# Side-chain swaps in a minibinder against a Roseibacillus four helix bundle protein

The target was a four helix bundle protein from Roseibacillus.

Target sequence: MAKGTQYELQERTYQFAVSVRRVLSEEDLPPVCWEDSKQLLRSSGSVGANYIEANDSLSQRDKIYRMRVARKEASESRHWARLLSQTLPASLRDEMATIEDEADQLARILTTIVKKLPPAE

Starting binder sequence: SREEDEEELEGLRALLRALNEADAAVDASGGSSSAAARAARRRRSPTKPLVMGLQFIVEDRIQNQ

Co-folded model of the target and the binder:
């Protein structure tokens, strides 16, 4: 049985959060990056967490709400990753730019989902 | 109505086919010369995230009918 898009996106949000943690743990970070890194850790984990909650929701209203939160967290993750791609040690900047791009892609996917989910009635 | 839902679903599937064809044409013509550098530069086709989002919606409507 082929896995559906719901599962593929869940796994993709998980791997996104893992990639953030991997990059930010590769070496000691300068103090200017500490708060932004903390924010990215929080927001990157929240994308998948809210996506899971949306798919497990018992009501259409809660599903829409949780999907909107997941989209918001992906957009926020892009913001922090964009900042970090300019301030991390040079050795990490390409990897952080990849994280920024993935956050942008996730935000675009989730935007489409939010726009096209059936309305709550 | 069920008729409106079925027409919308057919429209979504047709859009998905068109977008998938457009993505295949772009991939064939603009292949990456350095996968790591291009991925890092955030130049993914704008249709790929739209495709995945629409695929989610089609599958969700089928599951929840």

All structures and outcomes were computed predictions, and none was tested by experiment.

## 1. F to W at position 56

The first step swapped F56, on the binder's second helix, for tryptophan. The phenylalanine had rested against target Q6, Y51, N55, M67 and I113. The variant came out ahead in the prediction and became the baseline. W56 gave up N55, reached target T5 and L117, and hydrogen-bonded to Y51. The larger ring probably filled this partly polar site better while adding a donor that phenylalanine lacks.

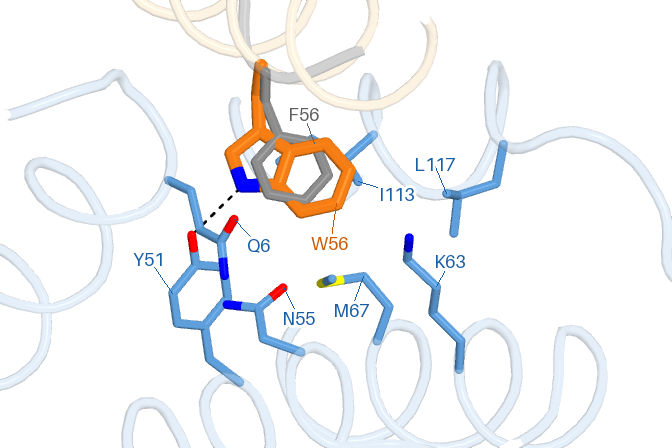
F (gray) to W (orange) at position 56, with target residues in blue, including Q6, Y51, M67, I113 and L117. The close-ups each come from a single predicted structure, whose polar contacts are dashed; a bond that most other predictions lack is treated as absent in the text.

## 2. L to I at position 54

Binder L54, which lay against target T112 and K116, became isoleucine. The modelled interaction got much weaker, and leucine stayed. No reliable binding arrangement emerged, so contacts could not explain the loss. Branching next to the backbone may have suited this helical position poorly.

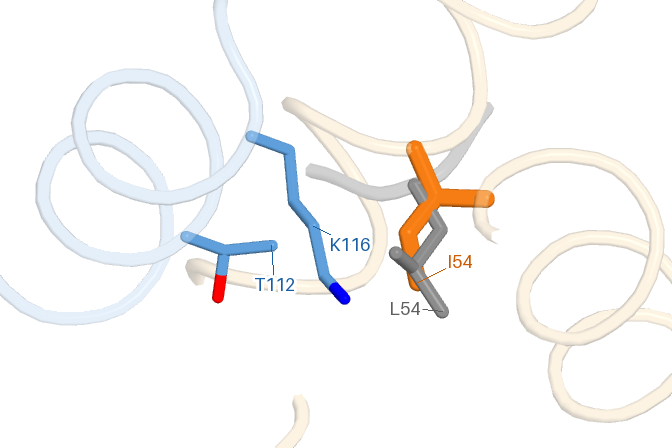
L to I at position 54, overlaid on the earlier design's pose, with target T112 and K116.

## 3. P to S at position 49

Serine replaced binder P49, whose ring had touched target Q105, R108 and I109. The prediction came out about level, and the baseline was unchanged. S49 hydrogen-bonded to Q105, which perhaps made up for the lost packing.

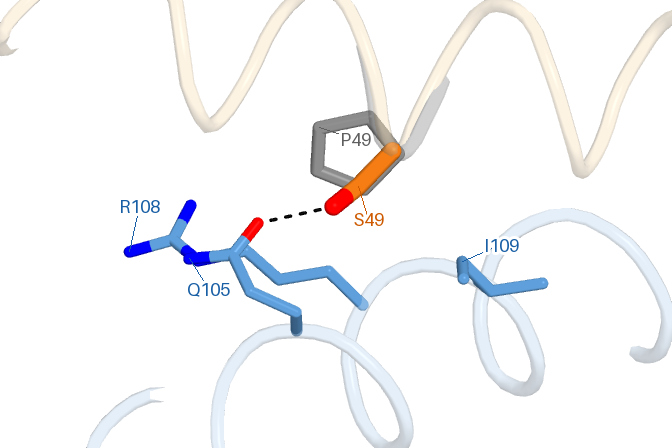
P to S at position 49, with target Q105, R108 and I109.

## 4. R to Y at position 44

Binder R44, which formed a salt bridge with target D101 but sat near the positive target R12, was swapped for tyrosine. The modelled interaction hardly changed, and arginine was retained. Y44 made no lasting contact with the target. Removing an attraction together with a repulsion may have left little net effect.

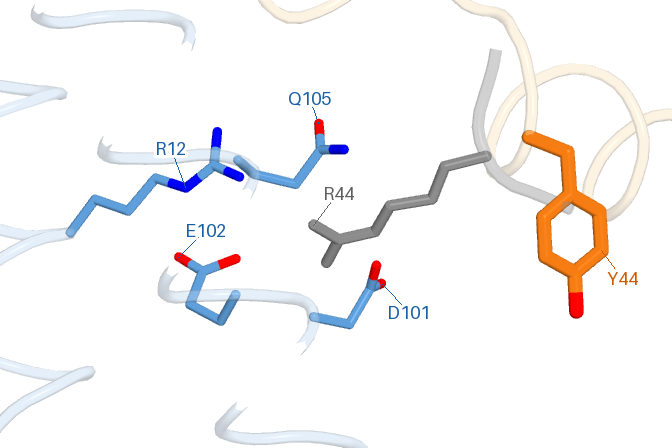
R to Y at position 44, with target R12, D101, E102 and Q105.

## 5. L to T at position 54

Threonine took the place of binder L54, the leucine resting on target T112 and K116. This variant fell far behind in the prediction and was dropped. It could not be placed on the target with confidence. Threonine shares isoleucine's branched beta carbon and is also shorter and polar, so leucine's shape probably mattered as well as its hydrophobicity.

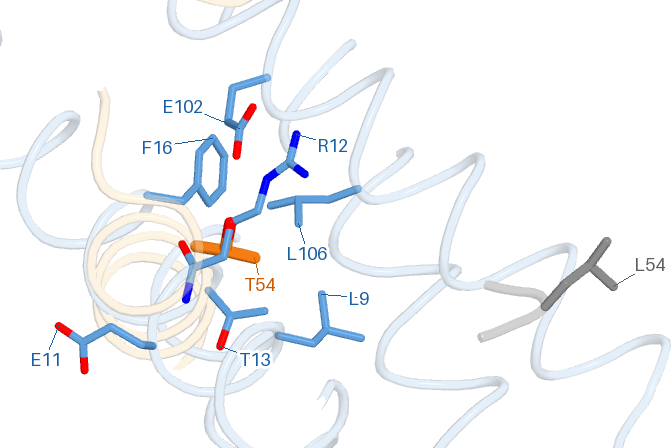
L to T at position 54, overlaid on the earlier design's pose, with target residues including L9, R12, F16 and L106.

## 6. Q to Y at position 55

Binder Q55, which only grazed target T5, was changed to tyrosine. The modelled interaction got weaker, so glutamine remained. Y55 settled against T5, and binder E59 and D60 gained hydrogen bonds to target Q6. However, binder P49 left target Q105, and binder M52 left target T5 and E8. Accommodating the ring may have cost more elsewhere than it gained locally.

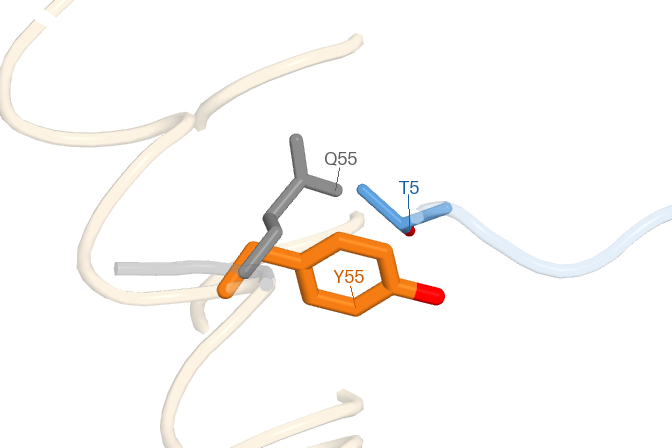
Q to Y at position 55, with target T5.

## 7. P to E at position 46

Glutamate replaced P46, a residue of the binder's second helix with no consistent target contact. The swap came out ahead in the prediction and joined the baseline. E46 only brushed target R108, but the backbone of binder S45 now hydrogen-bonded to that arginine. Binder E59 also gained contact with target G4, while binder M52 lost target T5, E8 and L9. A backbone freed from proline, a negative charge near R108, or both could have accounted for the gain.

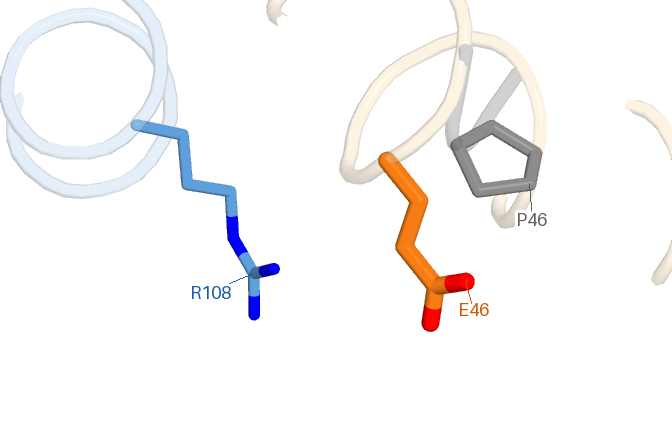
P to E at position 46, with target R108.

## 8. L to E at position 50

Binder L50, which leaned on target T112, was swapped for glutamate. The modelled interaction became far weaker, and the swap was discarded. E50 formed a salt bridge with target R108 and no longer touched T112. The binder also lost its links from S45 to R108, R44 to D101 and W56 to Q6. The new charge pair apparently could not replace the contacts given up.

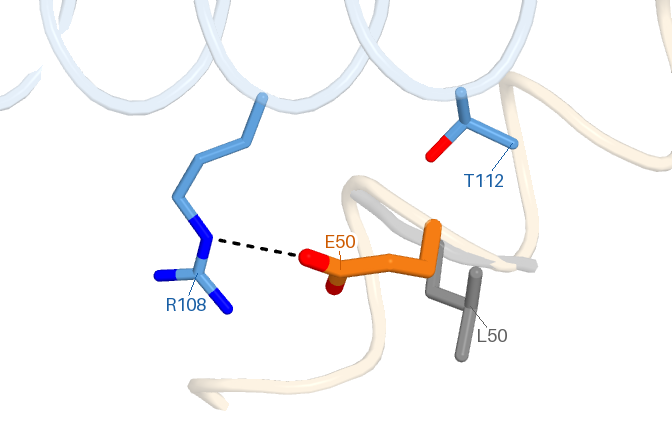
L to E at position 50, with target R108 and T112.

## 9. D to N at position 5

On the binder's first helix, D5 had no persistent contact with the target and was changed to asparagine. The variant finished neither ahead nor behind in the prediction and was not adopted. N5 also stayed clear of the target, which probably explained why the charge mattered little.

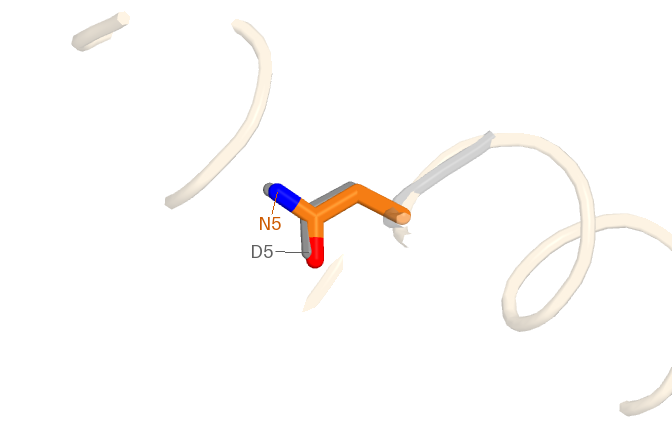
D to N at position 5, with no target residue near enough to draw.

## 10. L to H at position 50

Histidine replaced binder L50, whose contact had been with target T112. The modelled interaction got stronger, making this the new baseline. H50 hydrogen-bonded to T112, and the binder's S45 backbone switched from target R108 to Q105. The salt bridge between binder R44 and target D101 disappeared, again suggesting that it was dispensable. Histidine probably suited the threonine hydroxyl by offering a polar partner at about leucine's reach.

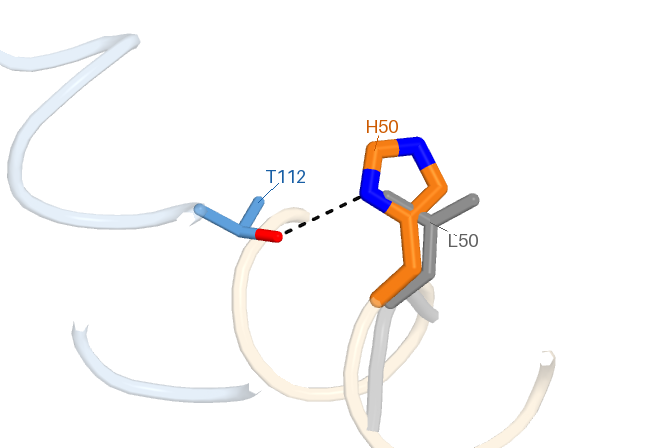
L to H at position 50, with target T112.

## 11. E to R at position 59

Binder E59 became arginine. The glutamate had lain against target G4 and T5, hydrogen-bonding to both the backbone and side chain of T5. The prediction put the variant far behind, and glutamate was kept. R59 touched target A2 instead, and a new hydrogen bond from binder S45 to target Q105 did not compensate. The likely cause was that an arginine side chain cannot accept hydrogen bonds as a carboxylate does.

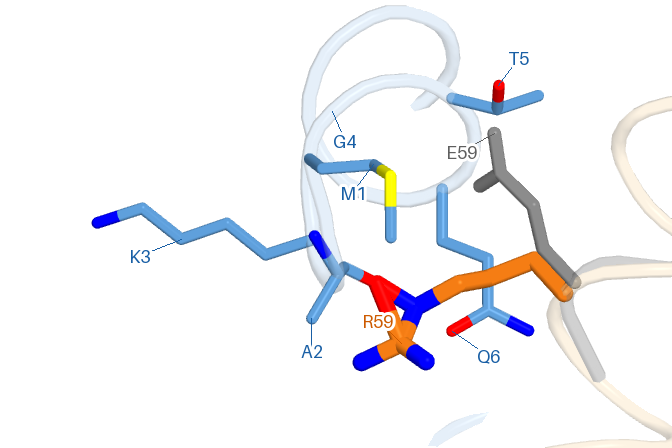
E to R at position 59, with target residues M1 through Q6.

## 12. M to R at position 52

Arginine was tried in place of binder M52, which by then touched only target I109. The modelled interaction weakened sharply, leaving the baseline as it was. The bound position was too uncertain to read contacts from. A charged group was plausibly a poor match for the nonpolar surface of I109.

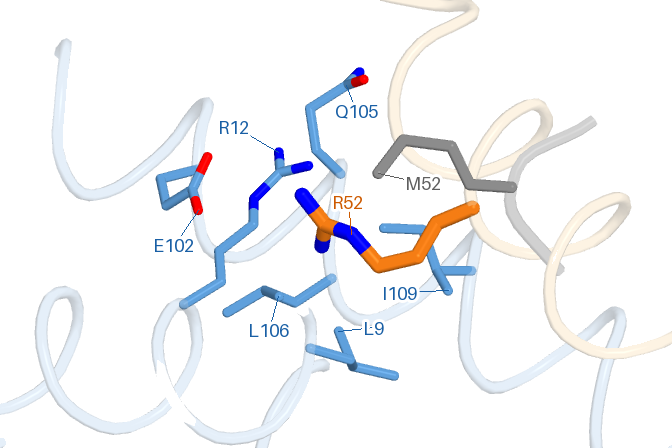
M to R at position 52, overlaid on the earlier design's pose, with target residues including L9, R12, L106 and I109.

## 13. L to I at position 54

The isoleucine swap was repeated on the updated baseline, where binder L54 still contacted target T112 and K116. It again came out far behind in the prediction and was rejected. This time the binder shifted on the target, and I54 retained only K116. The loss of T112 supported the inference that the site depended on side-chain shape, since the two residues are isomers.

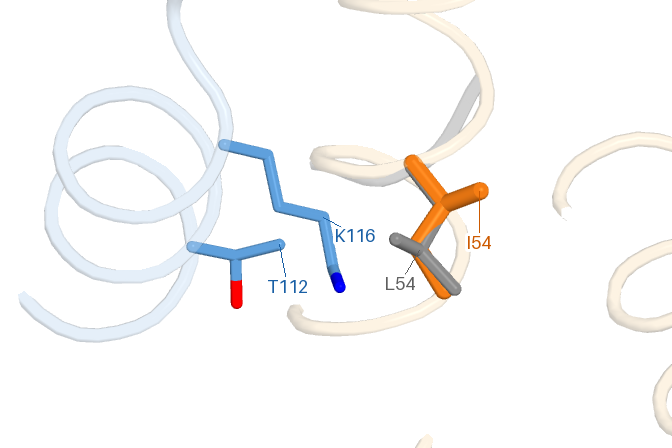
L to I at position 54, with target T112 and K116.

## 14. Q to H at position 55

Histidine replaced binder Q55, still in only light contact with target T5. A much weaker modelled interaction resulted, and Q55 stayed. There was no dependable pose to explain why. Together with the tyrosine result, this suggested that rings fitted poorly here.

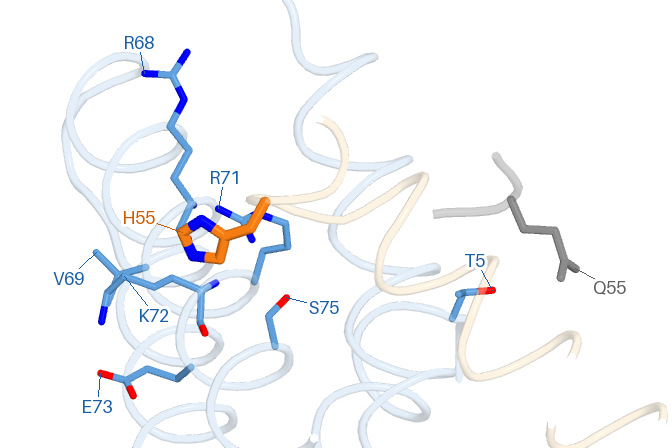
Q to H at position 55, overlaid on the earlier design's pose, with target residues including T5, R68, R71 and K72.

## 15. M to T at position 52

Binder M52, lying against target I109, was swapped for threonine. The variant ended far behind in the prediction and was set aside. No trustworthy placement on the target was found. As both threonine and arginine had fared badly, the position seemed to need length and nonpolar character together.

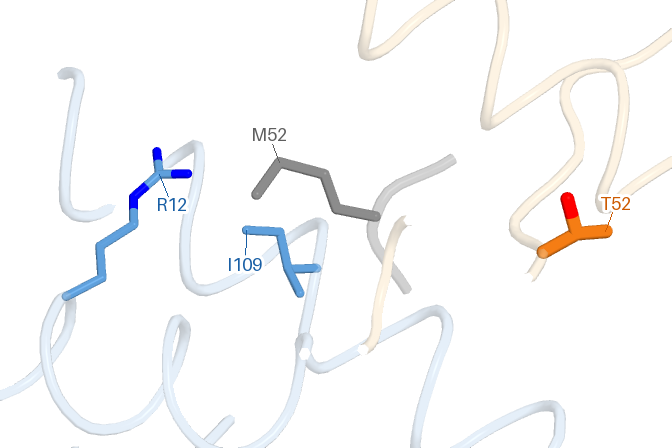
M to T at position 52, overlaid on the earlier design's pose, with target R12 and I109.

## 16. H to T at position 50

Threonine replaced binder H50, the hydrogen-bond partner of target T112. The modelled interaction got far weaker, so histidine remained. T50 scarcely reached T112, and the binder's S45 backbone lost its bond to target Q105. Binder M52 regained target T5, E8 and L9 without rescuing the design. Threonine can hydrogen-bond but was probably too short to do so here.

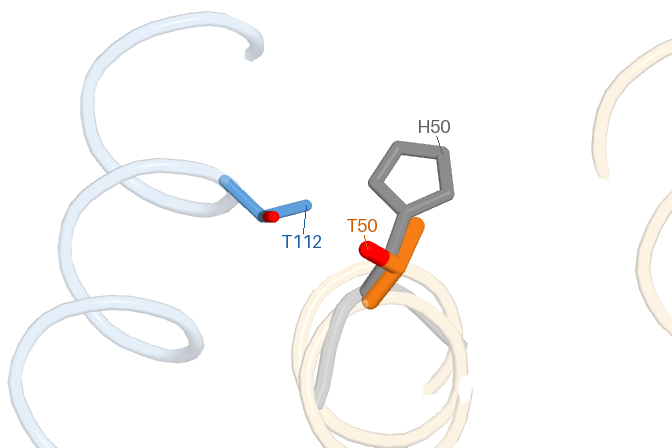
H to T at position 50, with target T112.

## 17. P to R at position 49

Binder P49, seated against target Q105, R108 and I109, became arginine. The swap came out far behind in the prediction and was not carried forward. R49 touched the same residues but brought its positive charge close to R108, and the backbone bond from binder S45 to Q105 was lost. Repulsion was the likely cause, given that neutral serine had been tolerated.

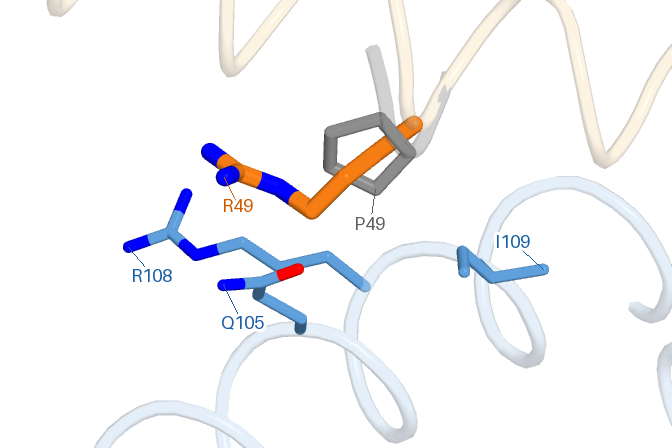
P to R at position 49, with target Q105, R108 and I109.

## Final design and target preferences

The best design came from step 10 and combined F to W at position 56, P to E at position 46 and L to H at position 50. It came out far ahead of the starting binder in the prediction, with a confidently modelled interface.

Final binder sequence: SREEDEEELEGLRALLRALNEADAAVDASGGSSSAAARAARRRRSETKPHVMGLQWIVEDRIQNQ

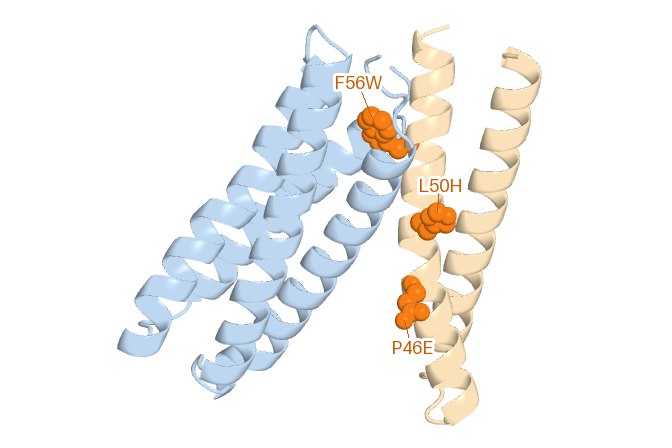
The final complex, with the target pale blue, the binder pale orange and side chains that differ from the start as orange spheres.

The predictions favored an interface carried by the binder's second helix. Position 56 did best with a large aromatic able to hydrogen-bond to target Y51, and position 50 with a side chain long enough to hydrogen-bond to target T112. Leucine was preferred at 54 against target T112 and K116, methionine at 52 against target I109, and glutamate at 59 against target T5. Glutamate did better than proline at 46, while 49 accepted compact, neutral proline or serine. Binder I57 contacted target I113, K116 and L117, and binder D60 paired with target K63, though neither was varied.

The swaps at binder positions 5 and 44 mattered little. The predictions disfavored arginine at 49, 52 or 59, the beta-branched residues tried at 50, 52 and 54, glutamate at 50, and aromatic rings at 55.